Designing a minibinder against homoserine O-acetyltransferase

The target is homoserine O-acetyltransferase from Bacteroidota.

Target sequence: MYHFYGIRKYPLDKKIFGVFPHTVNDKAFPLFRGFDDELFAPHSRHTTVSAEEISQHPELTILSQSEEAGVYIVASRGGREFYVTGHSEYSPLTLHNEYTRDMQKGLDSVELPKNYYKANDPQKQPVVLWRSHANLLFINWLNYFVYQATPFDLKKIKELGDLT

Starting binder sequence: QKFYIYIEPDDDDDDDEERVEEAVRFFVSMFRPLRRLRPSRGLNPEAQLAIYASSFRVLFGDDYYFDLFEEAFAKAL

A model of the two together, with the target as the first chain:
């Protein structure tokens, strides 16, 4: 976001680490077709972006955000660019591997990833809350944005006819 | 006519290349079923998928990680 729109990253005092609920700001937006009111996504970051700065930018719209994890999905005008601060592409064990690695390094004040381990117990299985949301989100992006931009209009016309 | 998704890199991650590989696996897994579910009439499915894949980019912050993703994705696709 900085290189194209001048949106700065700011350091956090405390790592955002875990799986968080985010708002679906506009359920009519094609990216969110089939979503309920919220979606889960993992975060693992020491920086954030300002929702206020983004909201004031004429070319940017916040599509999804979390009270706890901050801004998640930002779109440019026309839906040509999407910026994601969360890692919906993570595997079921990515946060576990990060946690155990940091614990083995003896890092100071390593916290459990939020909303990840059953009963917040690292000896138990992770509860994977986000991967169905990630699949739906990126399928919607491919179908409604990328696929509609394919150079073969006959295929595009057929797909649009099925969606209307 | 190109569509972009930018994944902001974790700035404290000690292996950004591992994160690129993870993202490649995820997006390849999303693409391969599309070959079976949405074939284009009049085109070879592999050619259709290659044209479709060239219509978007998945980016990680800096130009170095962008090139790394693009190379790995093209090889895996």
């Amino acid at each position: 976001m900085y290189h194209f729109y001048g949106i700065r990253k700011y350091p956090l005092d405390k790592k955002i680490f875990g799986v968080f609920p985010h708002t679906v700001n506009d359920k009519a937006f094609p990216l969110f077709r089939g979503f309920d009111d919220e979606l889960f996504a993992p975060h693992s970051r020491h920086t954030t972006v300002s929702a206020e700065e983004i909201s004031q930018h004429p070319e940017l719209t916040i599509l999804s955000q979390s009270e706890e994890a901050g801004v998640y999905i930002v779109a440019s005008r026309g839906g040509r660019e999407f910026y994601v601060t969360g890692h919906s592409e993570y595997s079921p064990l990515t946060l576990h591997n990060e946690y155990t690695r940091d614990m083995q390094k003896g890092l100071d004040s390593v916290e459990l990833p939020k909303n990840y381990y059953k009963a917040n117990d690292p000896q138990k299985q992770p509860v994977v809350l986000w991967r169905s949301h990630a699949n739906l989100l990126f399928i919607n992006w491919l179908n409604y944005f990328v696929y509609q931009a394919t150079p073969f209009d006959l295929k595009k016309i057929k797909e649009l006819g099925d969606l209307t | 006519q190109k569509f972009y998704i930018y994944i902001e890199p974790d700035d404290d991650d000690d292996d950004d290349e591992e994160r690129v590989e993870e993202a490649v696996r995820f997006f390849v897994s999303m693409f391969r079923p599309l070959r079976r579910l949405r074939p284009s009439r009049g085109l070879n499915p592999e050619a259709q998928l290659a044209i479709y894949a060239s219509s978007f980019r998945v980016l990680f912050g800096d130009d170095y990680y962008f090139d790394l993703f693009e190379e790995a994705f093209a090889k895996a696709l």

All structures and changes in binding described here are computational predictions, and none has been checked by experiment.

1. The binder replacement Q48E scores about level with the starting design, which remains the running best. Q48, in the binder's second helix, only grazes target Y147, and the glutamate makes no lasting contact. A new negative charge seems to matter little at the edge of the interface.

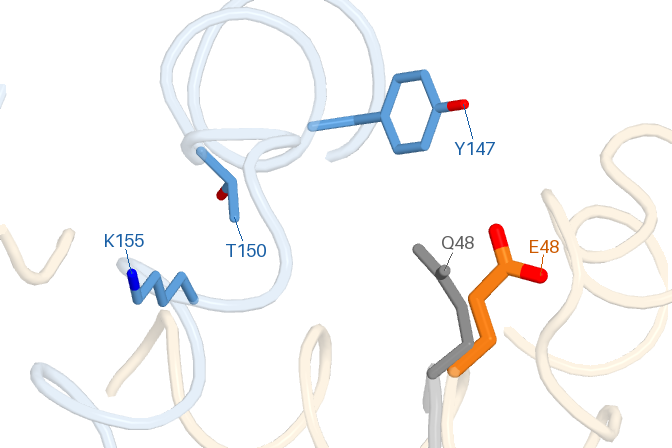
Q48E near target Y147, T150 and K155, with the old side chain in gray, the new one in orange and target residues in blue. Each close-up shows one of several predicted models, with close polar atoms joined by dashes; some don't hold up in repeat predictions, and the text doesn't count them.

2. R41S leaves predicted binding essentially unchanged and is not kept. Neither the arginine nor the serine at this binder loop position holds a steady contact with the target, so in this design the shorter, uncharged side chain has no evident interaction to give up.

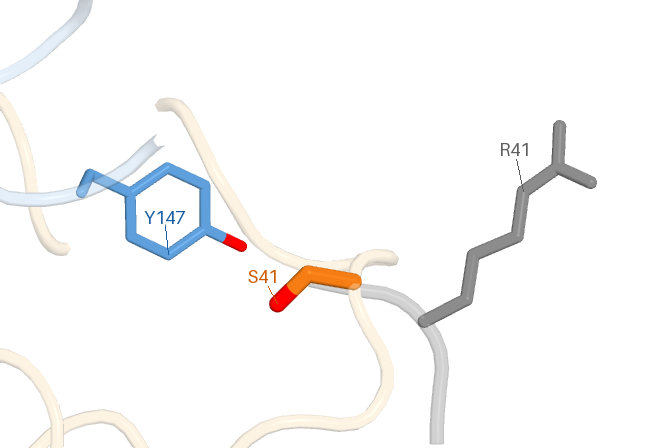
R41S near target Y147, with the old binder laid onto the new pose.

3. E18D/F56Q scores below the running best and is dropped. Binder E18, in the first helix, has no stable partner, whereas F56, in the second strand, lies against target W141, L142 and V146. A polar amide should suit that hydrophobic patch less well than a phenyl ring. This explanation is tentative, because the variant cannot be placed reliably on the target and the two replacements are not tested separately.

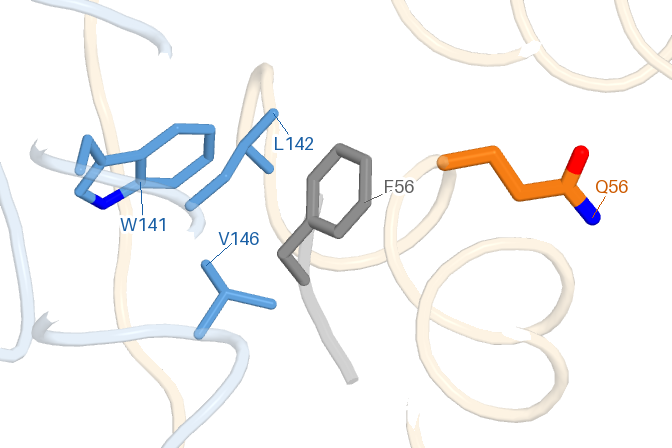
F56Q beside target W141, L142 and V146, with the variant laid onto the earlier design's pose.

4. With S40P/Y52V, the design scores about the same, and neither replacement is retained. In the binder's second helix, Y52 touches target L142, V146 and Y147; the smaller valine loses V146. In the loop, proline meets target Y147 where serine had no steady contact. That gain may offset the smaller side chain and a few contacts lost elsewhere.

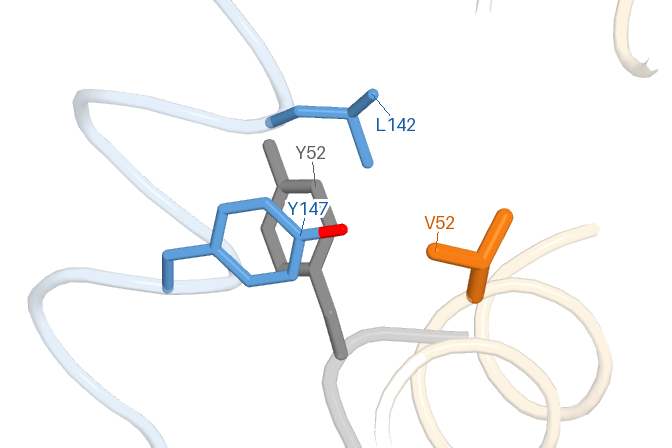
Y52V beside target L142 and Y147, with the old binder laid onto the new pose.

5. D10E/D14E makes no clear difference to predicted binding and is set aside. Both replacements lengthen a side chain in the binder's acidic loop while preserving its charge. D10 sits near the like-charged target E98, whereas E10 rests against target S44. Position 14 forms a salt bridge to target K105 with either acid, which suggests that this pairing tolerates a change in reach.

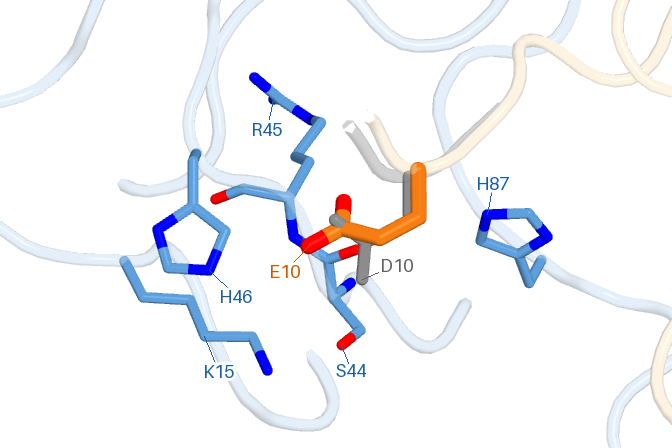
D10E among target K15, S44, R45, H46 and H87.

6. P9Y/I51H is predicted to bind more tightly and becomes the running best. In the binder's first strand, P9 only brushes target K9, while tyrosine lies against target H87 and hydrogen bonds to target E89. In the second helix, histidine forms a hydrogen bond to the backbone of target V146, where isoleucine had no regular partner. Each replacement brings a ring with a polar group to an underused position, and neither can be credited alone.

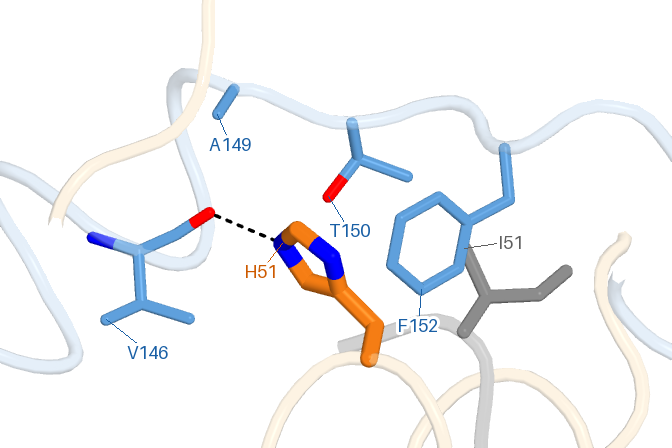
I51H near target V146, A149, T150 and F152, with the old binder laid onto the new pose.

7. Adding P33I gives a design that scores above the running best and takes its place. Proline, in the binder's first helix, makes no sustained target contact, but isoleucine packs against target I139. Binder M30 and L34 also gain contacts with target N135 and N143, respectively, and binder R41 hydrogen bonds to the backbone of target Y147. The benefit plausibly combines added hydrophobic contact with a more regular helix, since isoleucine supplies the backbone NH that proline lacks.

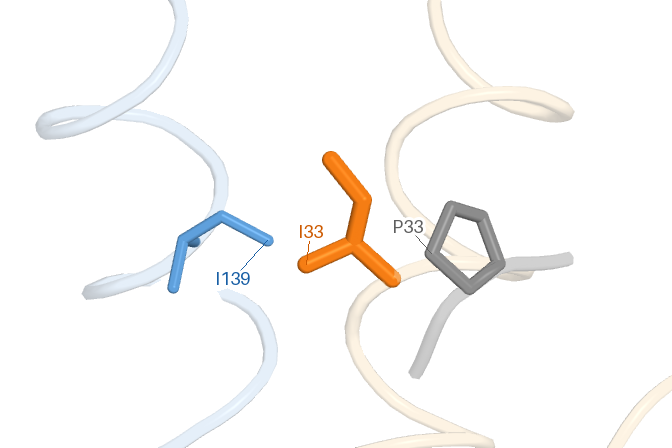
P33I beside target I139.

8. I5L scores on a par with the running best, so isoleucine stays. Both isomers reach from the binder's first strand to target F82, V84, F138 and W141, a hydrophobic cluster that appears to accept either branching pattern. The hydrogen bond from binder H51 to target V146 disappears without evident cost.

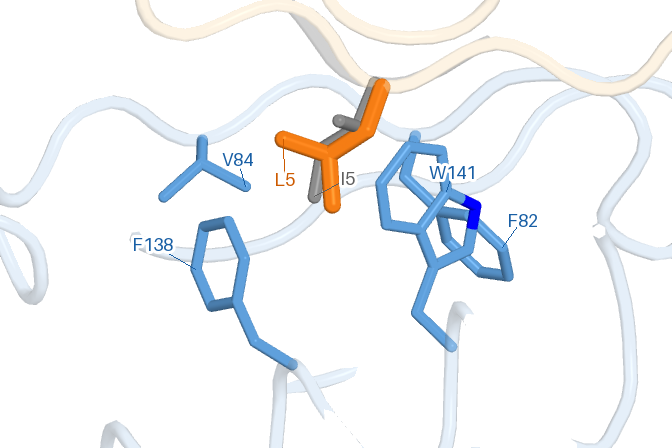
I5L among target F82, V84, F138 and W141.

9. Predicted binding holds steady with E8D/R19H, which is not carried forward. In the binder's first strand, aspartate keeps the salt bridge to target K9 and the backbone pairing with V84, while exchanging a hydrogen bond to target M1 for one to H87. In the first helix, histidine preserves arginine's contact with target Y90. It gives up both the attraction to target E98 and the repulsion from target R101, effects that may roughly cancel.

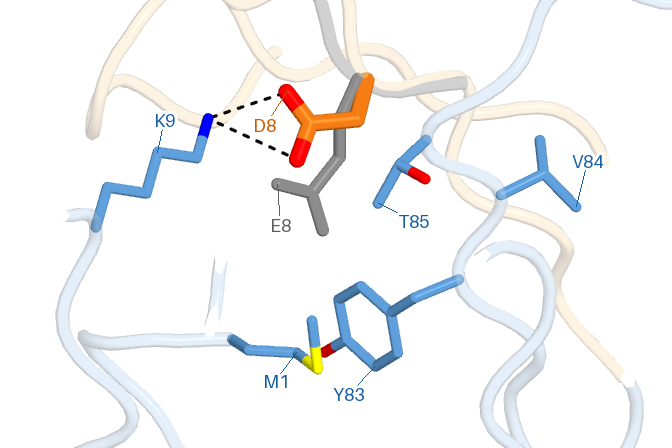
E8D near target M1, K9, Y83, V84 and T85.

10. F26E is predicted to bind more weakly and is discarded. F26, in the binder's first helix, rests against target E89, A134 and F138. Glutamate gains a salt bridge to target R131, but it loses A134 and F138 and remains beside the acidic E89. The new ion pair apparently cannot repay the lost hydrophobic packing and the cost of bringing a charge into this site.

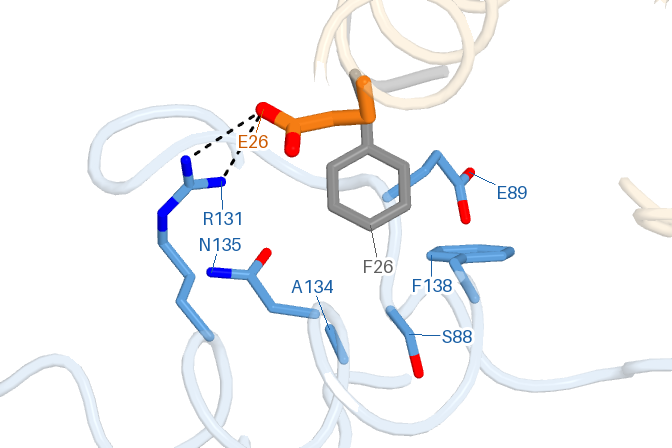
F26E among target E89, R131, A134 and F138.

11. D13Y scores much like the running best and is not adopted. In the binder's acidic loop, aspartate lies close to the negative charge of target E98, whereas tyrosine hydrogen bonds to target Y90 and E98. Elsewhere, binder H51 loses its bond to target V146. The local exchange looks favorable, and the contacts do not clearly explain the lack of a gain.

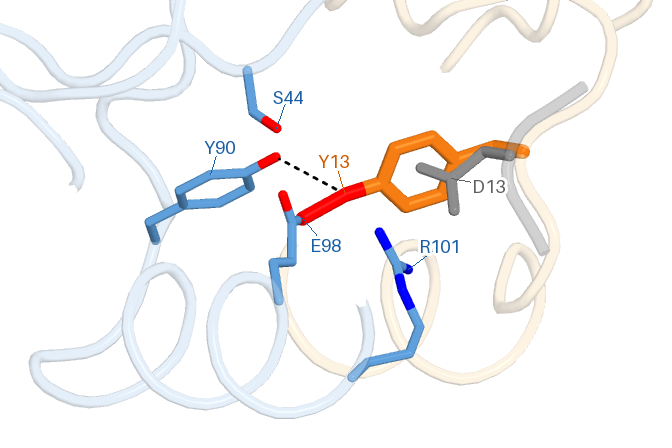
D13Y near target S44, Y90, E98 and R101.

12. Q1N/F27S has little effect on predicted binding, and the running best stands. At the binder's N terminus, a hydrogen bond to target R80 replaces simple contact with it. In the first helix, serine gives up the packing of F27 against target F138 and W141. Either this ring contributes little, or its loss is balanced by new bonds, including one from binder R41 to target Y147.

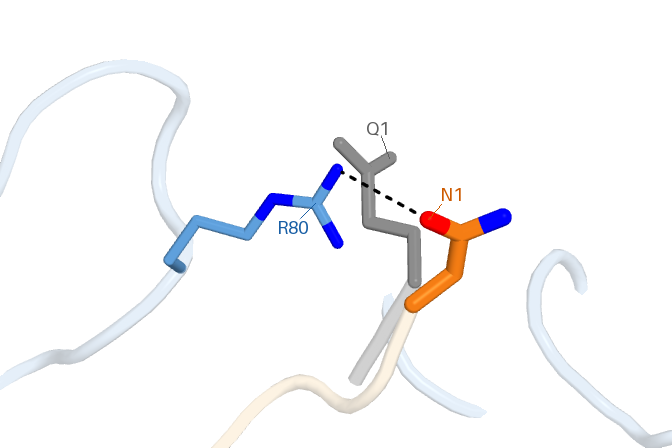
Q1N beside target R80.

13. The pair E22Q/R38G scores below the running best and is rejected. In the binder's first helix, glutamine keeps most of glutamate's contacts with target Y90, S91 and T94, but loses the hydrogen bond to the S91 side chain. In the loop, glycine removes arginine's hydrogen bond to target N143 and its packing against Y147, and may loosen the backbone. The salt bridge from binder D14 to target K105 also goes. Either replacement could be responsible.

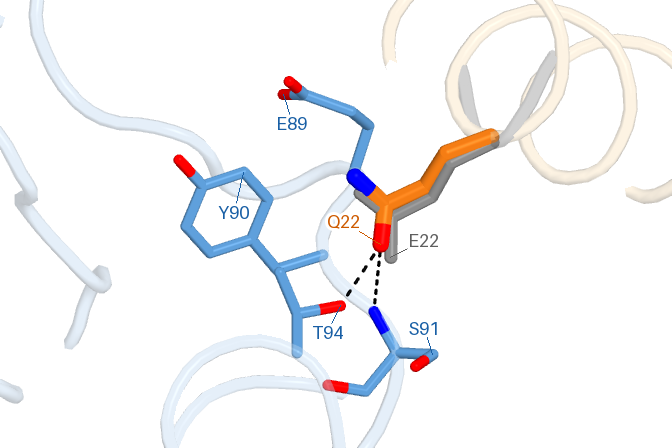
E22Q beside target E89, Y90, S91 and T94.

14. F3I/L34M roughly ties with the running best and is left behind. Near the binder's N terminus, isoleucine keeps contact with target R80, F145 and A149 and trades G79 for W141. In the first helix, methionine retains target L142 and N143 and also reaches I139. Both positions seem to accommodate more than one hydrophobic shape.

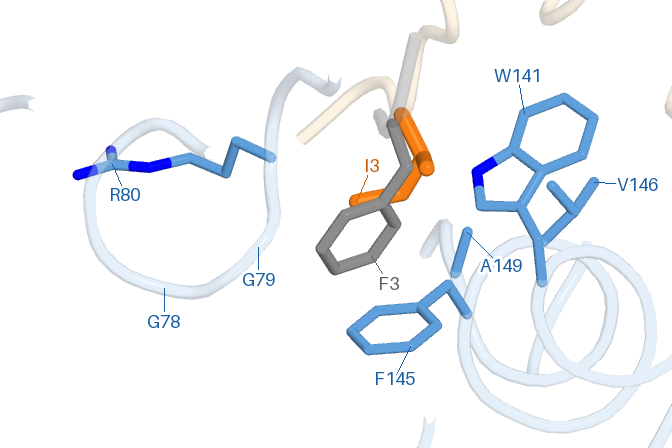
F3I among target G79, R80, W141, F145 and A149.

15. Y9F/F27L is predicted to bind about as tightly as the running best, which stays in place. Phenylalanine at binder position 9 still lies against target H87 but lacks the hydroxyl that bonds to target E89, suggesting that this bond is dispensable. At binder position 27, leucine touches target L142 instead of F138 and W141. As in design 12, the ring at 27 can go without a clear penalty.

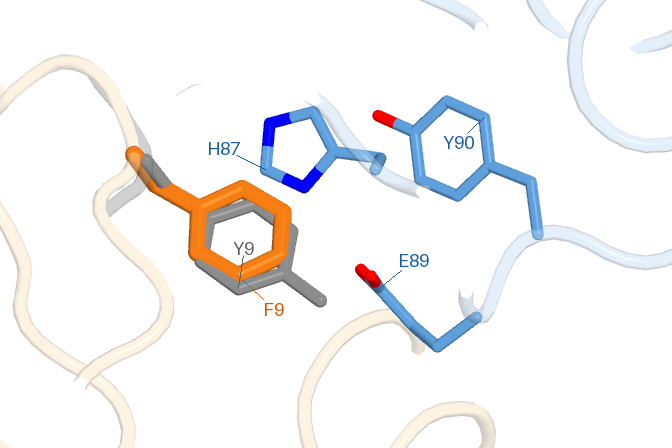
Y9F near target H87, E89 and Y90.

16. With A23N, the design is predicted to bind more weakly, so alanine is retained. A23, in the binder's first helix, scarcely reaches target E89. The larger asparagine contacts target E89 and Y90, but neighboring binder E22 loses its packing against Y90 and its hydrogen bonds to target S91. The added bulk probably displaces a more useful set of interactions than it creates.

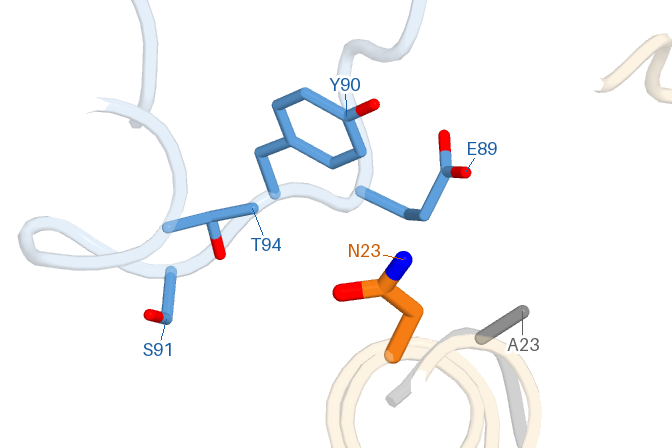
A23N near target E89, Y90, S91 and T94.

17. K2H/S55Q scores above the running best, and both replacements are kept. Binder position 2 only skims target R80 with either side chain, and position 55, in the second helix, touches target W141 and V146 before and after. Elsewhere, binder F3 gains a backbone hydrogen bond to target W141 and binder Y52 meets target T150, while binder H51 loses its bond to target V146 and its contact with P151. The longer glutamine may fit more closely, but the contacts do not establish the cause.

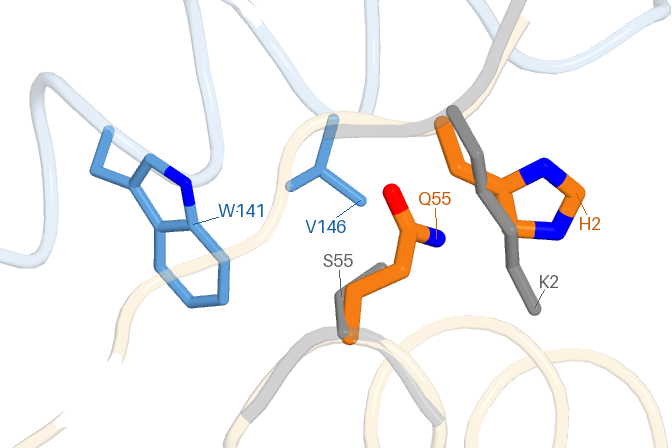
S55Q and K2H, shown with target W141 and V146.

18. Y52V/D62G scores below the running best and is not kept. Binder Y52 now spans target L142, V146 and T150, whereas valine reaches only V146. Binder P39 and R41 also lose contacts with the target stretch from Y147 to T150. Position 62, in a binder loop, hardly meets the target with either residue, which points toward the lost ring as the cause. However, Y52V is tolerated alongside S40P in design 4, so its cost may depend on context, or the glycine may contribute.

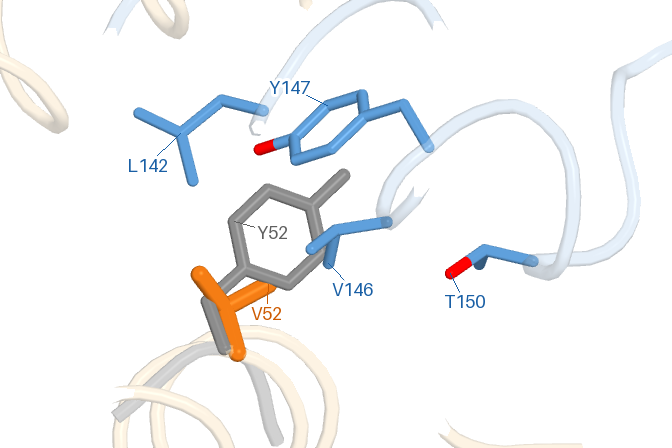
Y52V among target L142, V146, Y147 and T150.

The best design overall is design 17, which carries K2H/P9Y/P33I/I51H/S55Q. It scores far above the starting design, and its interface is predicted with confidence.

Final binder sequence: QHFYIYIEYDDDDDDDEERVEEAVRFFVSMFRILRRLRPSRGLNPEAQLAHYASQFRVLFGDDYYFDLFEEAFAKAL

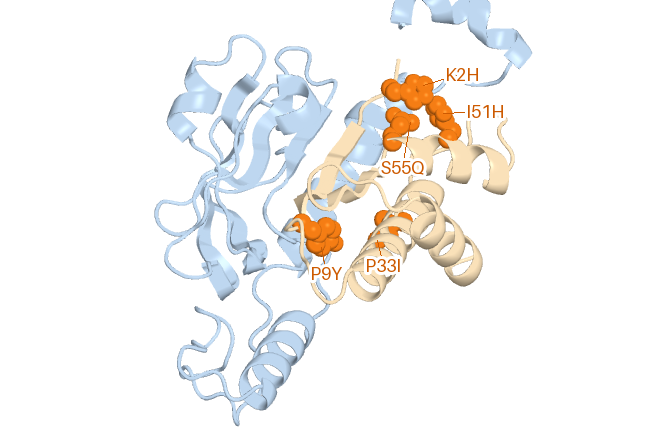
The final complex, with the target in pale blue, the binder in pale orange and side chains that differ from the start as orange spheres.

The predictions favor a binder that pairs a strand with the target and covers the adjoining hydrophobic surface. Binder Y4, Y6 and E8 supply backbone hydrogen bonds to target R80, F82 and V84, with isoleucine or leucine at binder position 5. Binder F26, M30, I33 and L34 lay nonpolar side chains along the target helix bearing F138, I139 and L142, and binder F3, Y52 and F56 extend that cover. The clearest individual preferences are phenylalanine over glutamate at 26 and isoleucine over proline at 33.

Around this core, the predictions favor an aromatic ring at binder position 9 together with H51, and Q55 together with H2. They also support keeping binder E22 and R38 for their hydrogen bonds, with a small residue at 23. Binder positions 3, 27 and 34 and the acidic loop appear more tolerant. The changes to avoid are a charge in place of the ring at 26, bulk that disturbs E22, and probably a polar residue at 56 or an uncompensated loss of the ring at 52.